Review of a 74-residue minibinder against a DUF4065 domain-containing protein

The starting design was a helical minibinder that lay across a largely helical face of its target, a DUF4065 domain-containing protein from Bacillota. Binding was never measured, and every structure and outcome described here came from computational prediction.

Target sequence: MGNEYNVLDIAKYVIYYCTKKGYLITNLKLQKILYFIQAIFLVNTGSPCFKEEIEAWDFGPVVPEVYHEYKFFGNSNIFLEDEDIPYINKEDKKLMKSMIDECSDYSAAELVSLTHKQAPWKKAYKKYYNNVISKESIREYFED

Starting binder sequence: DLARRFFERVDEELSLREEVRIYAKVIMEMRGIELAEEVIDEVIDEILEEMKELGIKDNYPGLDEFVERFVESL

Co-folded model of the target and the binder:
């Protein structure tokens, strides 16, 4: 049975890692990174990284709890230094770093565009609704 | 790299116009710019026309930066 983390802790780790690496990150980009982290966990470990649901919003996948946590920053870059970072085991951290590094090569707009071309968001999205992008749809899409 | 393959899987390509629209709307959101949809469509038309005049092709690296600079000039 794989570890299951609280999504706010994962968001905090993502921001911390980006700060250390010099990767700029906004609330919008954070949401895309969390989505792809969940995807790589579902495929590579068979278990979700976090239990919280991901919803299909106009600008791609969103974890609402995280979106609201960082809403204060608006559209500004978010930084985190020298804070208590939650425990994440070595293997899970390696997967997270791999995905964060890859996402850093793309702008927020590029990541939004990418999610619009992939079935999990496309099949869930309906304007004026916040439909859940199920873990099953994510796993099935990316495992092949 | 473990992550790269997640970015290579695509079900359906977007037209250049559709992609420019997404980029423009995301950049406007990030800048706090609010425009009526018909005005946004006009901006997209102008972006596409300038790209054509400059010979910018599909899959142009830095398309997001190009759209950003155009939006910032509004």

Binder helix 1 set F6 against target A39, I40, V43, M99 and F142, and F7 against a neighbouring patch that included F36, Y106, L111 and L114. In the loop that followed, binder R9 and D11 hydrogen-bonded to the target around K117 and Y141, while E12 and E13 paired with target K122 and K117, respectively. Binder helix 2 ran along the target helix spanning A109 to K117 and continued toward target F59, L28 and N75. Helix 4 touched the target through binder D64. Each variant was compared with its parent, the best design up to that point.

The first variant, D64G, left predicted affinity about level. Binder D64, in helix 4, had hydrogen-bonded to target S107 and rested against E110, placing like charges close together. Glycine kept no stable contact, while binder R9 gained a salt bridge to target D144. That gain and the relief of repulsion may have offset the lost hydrogen bond. The starting design remained the parent.

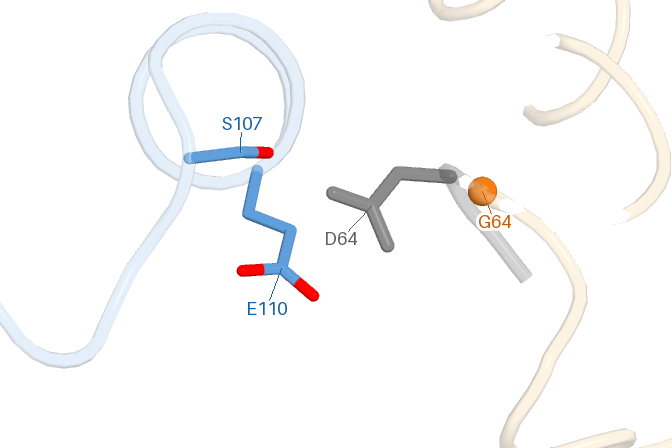
D64G beside target S107 and E110, with the old side chain in gray, the new one in orange and target residues in blue. Dashes in these pictures mark polar contacts in a single prediction; the discussion ignores those that don't recur across predictions.

According to the model, Y23N probably made little difference to affinity. The tyrosine in binder helix 2 had lain against target A109, E110 and S113, whereas asparagine only grazed A109. The ring therefore seemed to contribute little on balance, despite the surface it covered. The mutation was not kept.

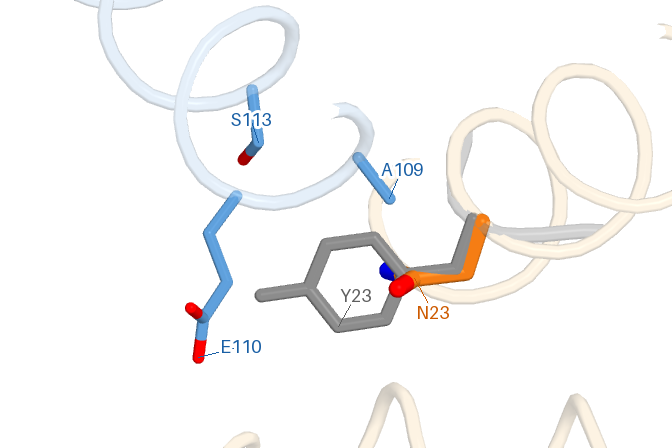
Y23N with target A109, E110 and S113.

As a binder of this target, I22Y was predicted to be far inferior to the parent. The isoleucine in helix 2 had sat against target S113 and H116. With tyrosine there, the model could not place the binder with confidence, so there were no reliable new contacts to compare. A large, rigid ring may simply not have fitted between the two helices, and isoleucine stayed.

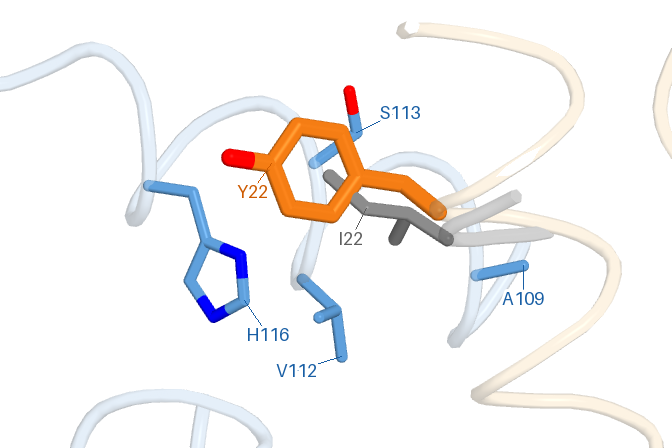
I22Y with target A109, V112, S113 and H116.

The E19G variant was expected to bind less tightly than the parent and was dropped. Binder E19, early in helix 2, had formed a hydrogen bond to target S113 and a salt bridge to K117, and glycine left only a glancing contact with S113. Elsewhere, binder L2 gained contact with target N44, and binder M30 lost its backbone hydrogen bond to target N75. Removing the carboxylate's interactions was the likeliest cost, though glycine could also have loosened the helix.

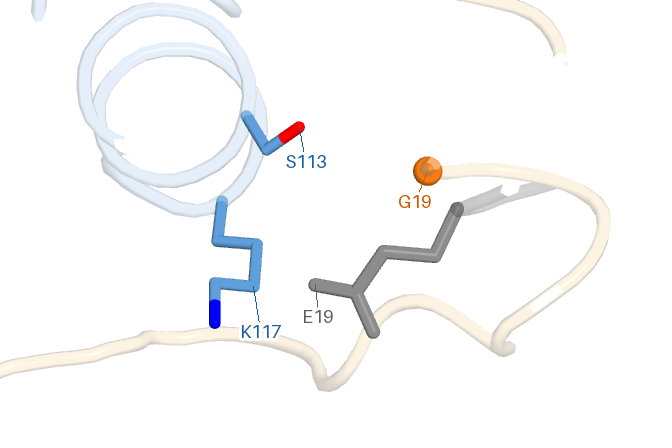
E19G with target S113 and K117.

In this binder, M30S did not appreciably alter predicted binding. Serine gave up the methionine's contact with target L28 but kept the hydrogen bond to target N75, which came from the binder's backbone and needed no particular side chain. The hydrophobic contact at this end of helix 2 appeared dispensable. The parent was unchanged.

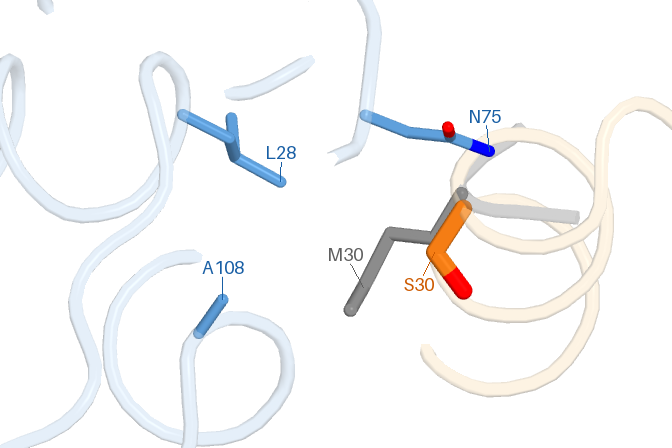
M30S with target L28, N75 and A108.

With Y23V, the model suggested, the target would be held about as tightly as before. Valine still packed against target A109 but did not reach E110 or S113, and binder L2 picked up contacts with target I40 and N44. Together with Y23N, this suggested that position 23 tolerated smaller side chains, whether polar or nonpolar. Tyrosine was retained.

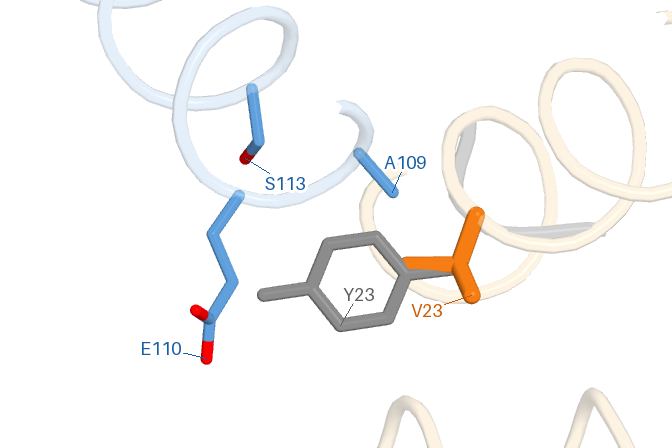
Y23V with target A109, E110 and S113.

For I22L, predicted affinity went up. Leucine kept the isoleucine's contacts with target S113 and H116 and also reached V112. The two side chains are the same size, but leucine branches one carbon farther from the backbone, which probably let it meet the nonpolar valine without the bulk of a tyrosine. Leucine also tends to suit a helix better. This variant became the parent.

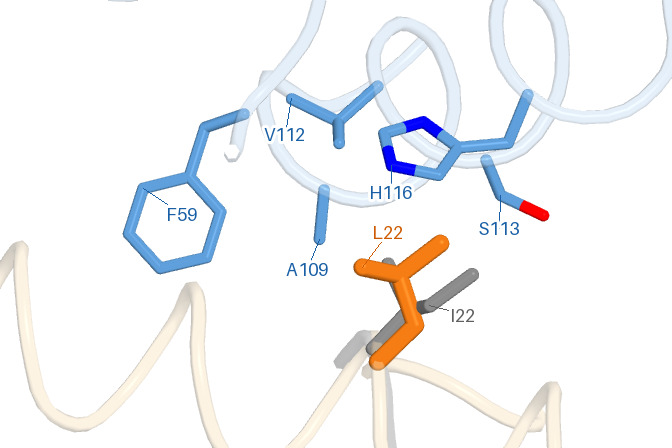
I22L with target F59, A109, V112, S113 and H116.

By the model's estimate, L22Q probably lowered affinity a great deal. Glutamine hydrogen-bonded to target S113 and stayed against H116, but no longer packed on V112. Binder E19 lost its own hydrogen bond to S113, and binder K25 lost contact with target F59. The new polar bond thus seemed to replace an existing one, at the price of hydrophobic packing. Leucine stayed.

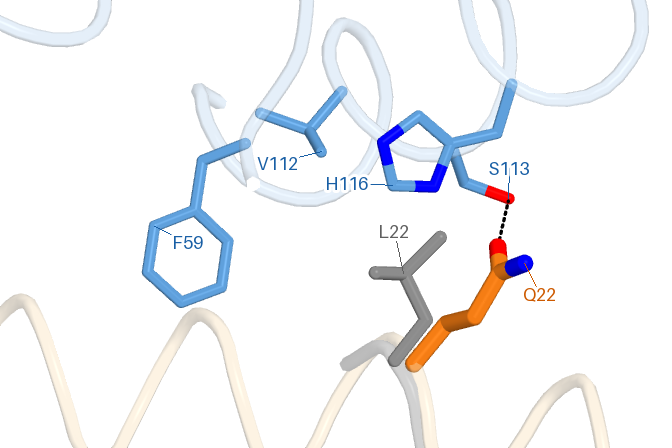
L22Q with target F59, V112, S113 and H116.

In terms of predicted binding, V26A fell far short of the parent and was discarded. Binder V26, one helical turn beyond L22, had packed against target F59, A109 and V112. Alanine still touched the first two but lost V112, and the backbone hydrogen bond from binder E29 to target N75 also disappeared. Removing two methyl groups likely left a gap over nonpolar surface. As at position 22, losing V112 accompanied a large predicted penalty.

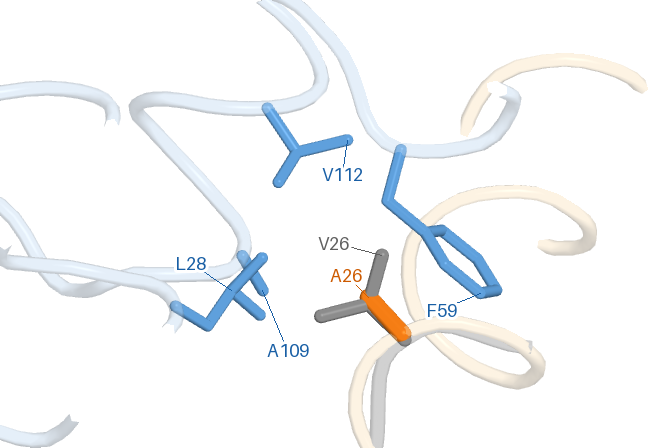
V26A with target L28, F59, A109 and V112.

The E29D variant was predicted to bind more weakly than the parent. Like the glutamate it replaced in helix 2, aspartate lay against target F59 and hydrogen-bonded to N75 through its backbone, so the contacts did not explain the result. Aspartate's poorer fit to helical structure was one possible cause. The mutation was not carried forward.

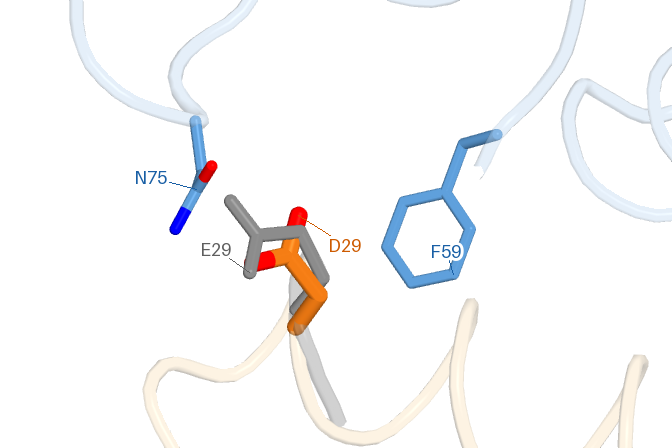
E29D with target F59 and N75.

In this binder, R31E reduced computed binding and was likewise left out. Both arginine and glutamate at this helix 2 position only brushed target N75, so again the contacts offered no explanation. The target carries a net negative charge, and reversing a positive charge on the binder may have been unfavourable even at a distance.

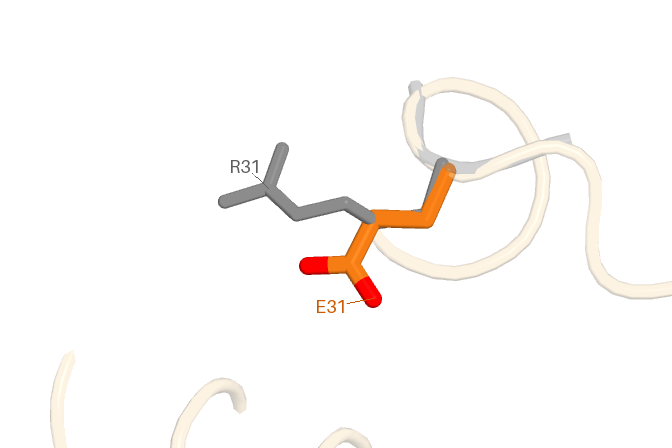
R31E, with no target residue near enough to be drawn.

With P61R in place, the target was expected to be held more tightly. The proline, in a binder loop shortly before helix 4, had made no lasting contact. Arginine hydrogen-bonded to the backbone of target D105, packed against Y106 and E110, and formed a salt bridge with E110. Its length and charge suited this acidic edge, and it may also have eased the repulsion between binder D64 and target E110. The variant, carrying I22L/P61R, became the parent.

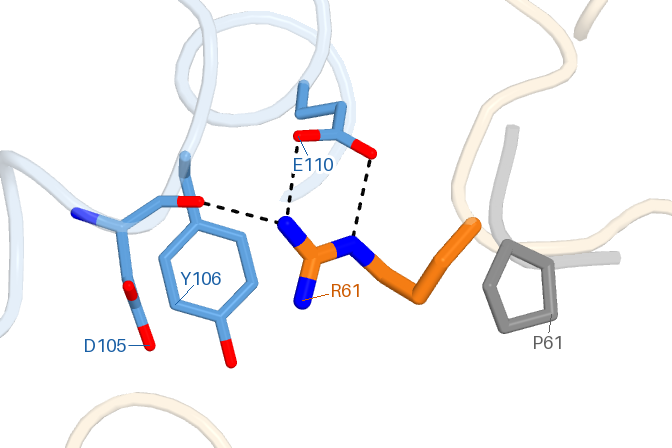
P61R with target D105, Y106 and E110.

Predicted affinity stayed about flat with E12D. In the loop after binder helix 1, aspartate preserved the glutamate's salt bridge to target K122, packed against that lysine and added a backbone-to-backbone hydrogen bond with target K117. Either acid apparently served, and the extra contacts brought no clear benefit. The parent kept E12.

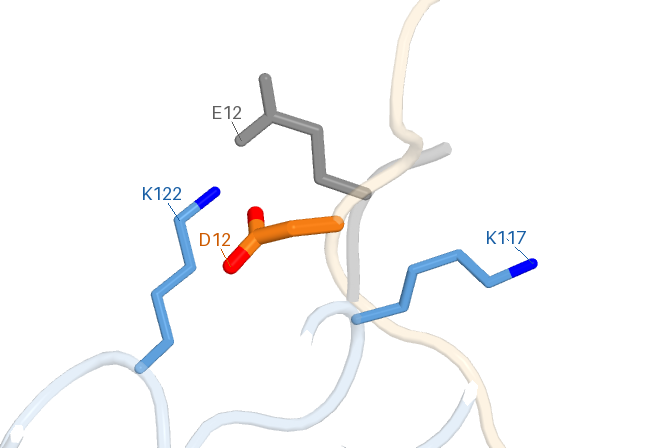
E12D with target K117 and K122.

The model indicated that E65K probably had little effect on affinity. Neither glutamate nor lysine at this position in binder helix 4 made a persistent contact with the target. Making the binder more positive was apparently not enough by itself, which suggested that R61 owed its effect to its placement. The mutation was not adopted.

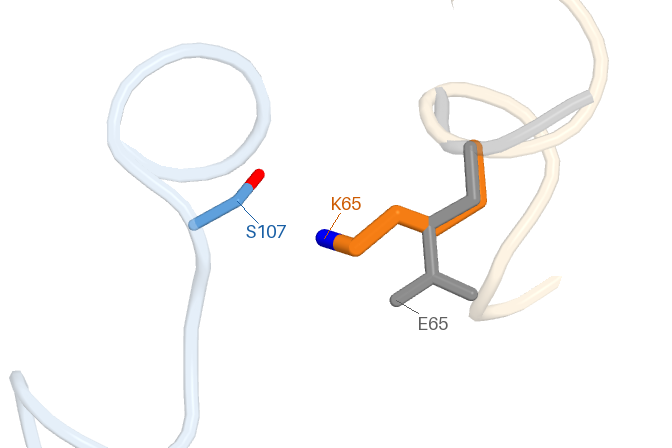
E65K with target S107.

For binding the target, R4P was predicted to be on par with the parent. Binder R4 had packed against target E102, though without the salt bridge seen in the starting design, and proline kept that packing. Binder R5 lost its hydrogen bond to the backbone of target F142, and binder L22 lost a contact with target F59 that it had acquired in this parent. Proline was perhaps tolerated because the first turn of a helix has little need of the backbone NH it lacks. Arginine was retained.

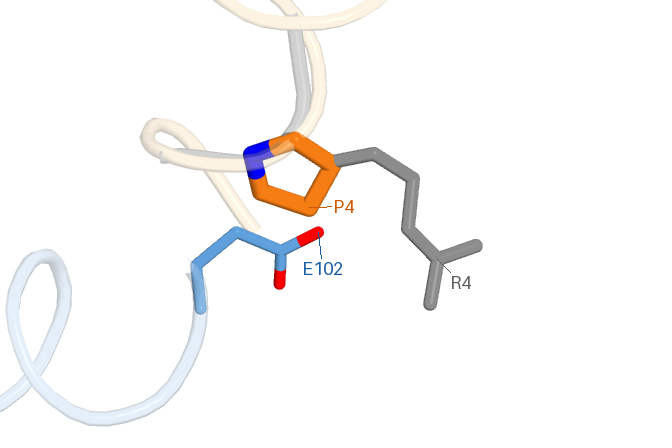
R4P with target E102.

The L2I variant was expected to bind about as well as the parent. Near the binder's N-terminus, leucine had only skimmed target I40, N44, L95 and S98, whereas isoleucine settled against I40. Firming up a contact so near a probably mobile chain end seemed to be worth little, and the parent stood.

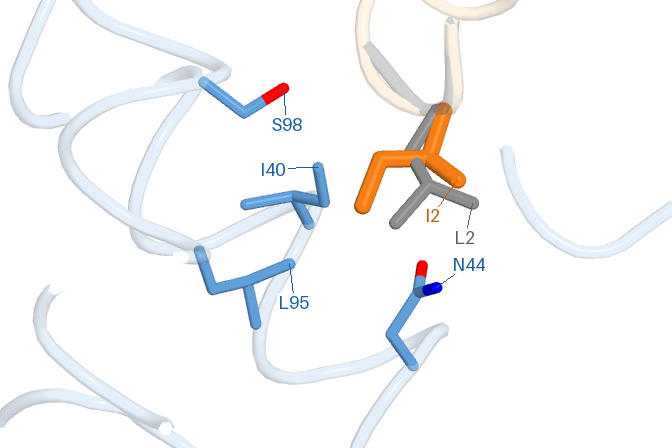
L2I with target I40, N44, L95 and S98.

In the binder that now carried R61, L22Q sharply reduced predicted binding. Leucine had packed against target F59, V112, S113 and H116. Glutamine kept the last two and this time hydrogen-bonded to H116, but lost both hydrophobic partners. Binder K25 also came away from target F59, and binder R61 stopped packing against target E110. In neither parent did a hydrogen bond appear to make up for the nonpolar contact, and leucine stayed.

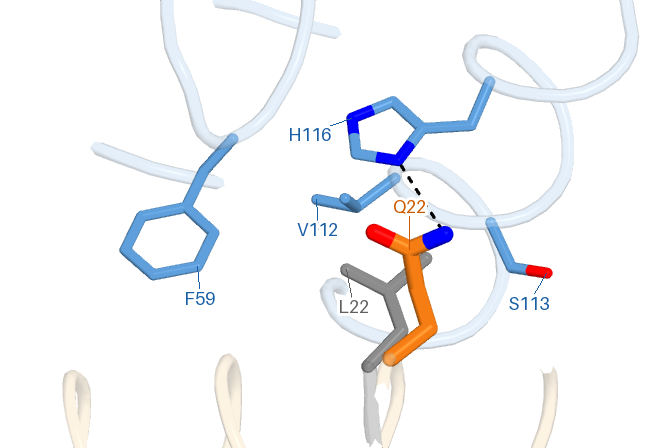
L22Q with target F59, V112, S113 and H116.

Had D64G been adopted in this parent, the target would have been held far more weakly, according to the model. Glycine lost the hydrogen bond to target S107 and scarcely reached E110. Binder R61 also lost its packing against target E110, and binder L22 its contact with target F59. The same mutation had been neutral in the starting design, so D64 may have come to matter by helping to position the nearby R61. The compensating salt bridge from binder R9 was also not gained this time. D64 was kept.

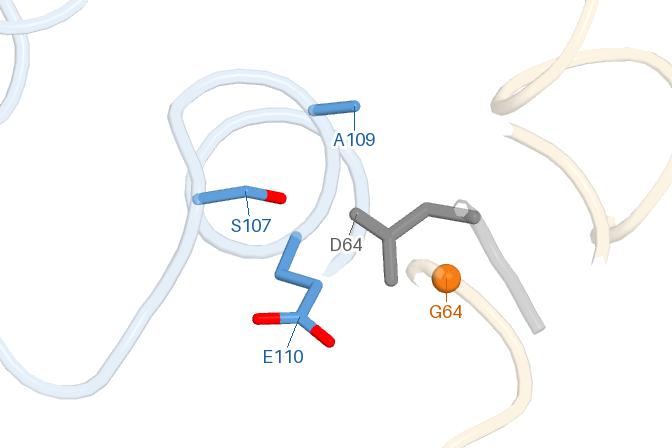
D64G with target S107, A109 and E110.

With E19P, predicted affinity dropped steeply, and the mutation was rejected. Proline packed against target A109 and S113 but could form neither the glutamate's hydrogen bond to S113 nor its salt bridge to K117. The binder also shifted on the target. Binder A3 and L14 gained contacts with target S98 and L114, respectively, and the backbone of binder S15 bonded to target S113. Meanwhile, binder R5 and F6 lost their hydrogen bonds to target F142 and Q118, and binder F7 left target C103. Both replacements for E19 removed the same polar interactions, and the shift probably added to the cost here.

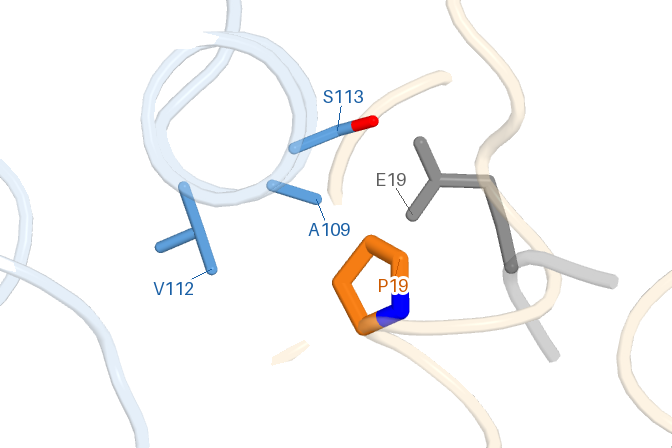
E19P with target A109, V112 and S113, the old binder superimposed on the new pose.

The best design overall was I22L/P61R. It was predicted to bind far better than the starting design, and its interface was modelled with confidence.

Final binder sequence: DLARRFFERVDEELSLREEVRLYAKVIMEMRGIELAEEVIDEVIDEILEEMKELGIKDNYRGLDEFVERFVESL

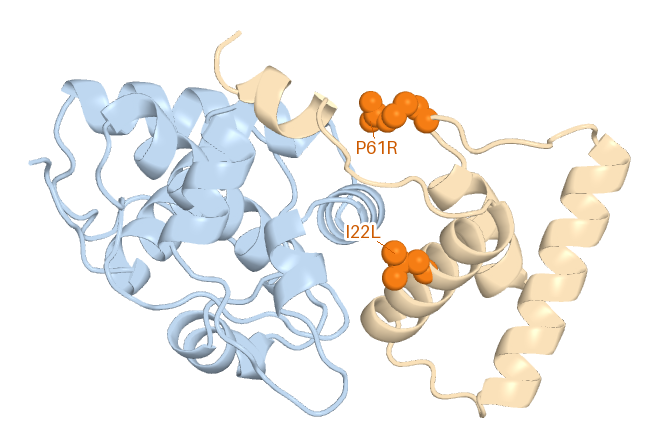
The final complex, with the target in pale blue, the binder in pale orange and the side chains that differ from the start as orange spheres.

The predictions favoured, above all, well-fitted aliphatic side chains on binder helix 2 over target V112 and F59. Leucine was the best residue tried at position 22, and valine was strongly preferred to alanine at 26. Around this core they favoured specific polar contacts: binder E19 reaching target S113 and K117, binder R61 at the acidic edge formed by target D105 and E110, and, in the improved design, binder D64 bonded to target S107. Binder F6, F7 and the loop around D11 made extensive contacts but were never mutated, so their importance was inferred from the structure alone.

The changes to avoid, on these predictions, were tyrosine or glutamine at binder position 22, alanine at 26, glycine or proline at 19, and glycine at 64 alongside R61. E29D and R31E were also disfavoured, for less evident reasons. Binder positions 2, 4, 12, 23, 30 and 65 accepted the substitutions tried and offered the most freedom, although D64G showed that a mutation tolerated in one parent could be costly in another.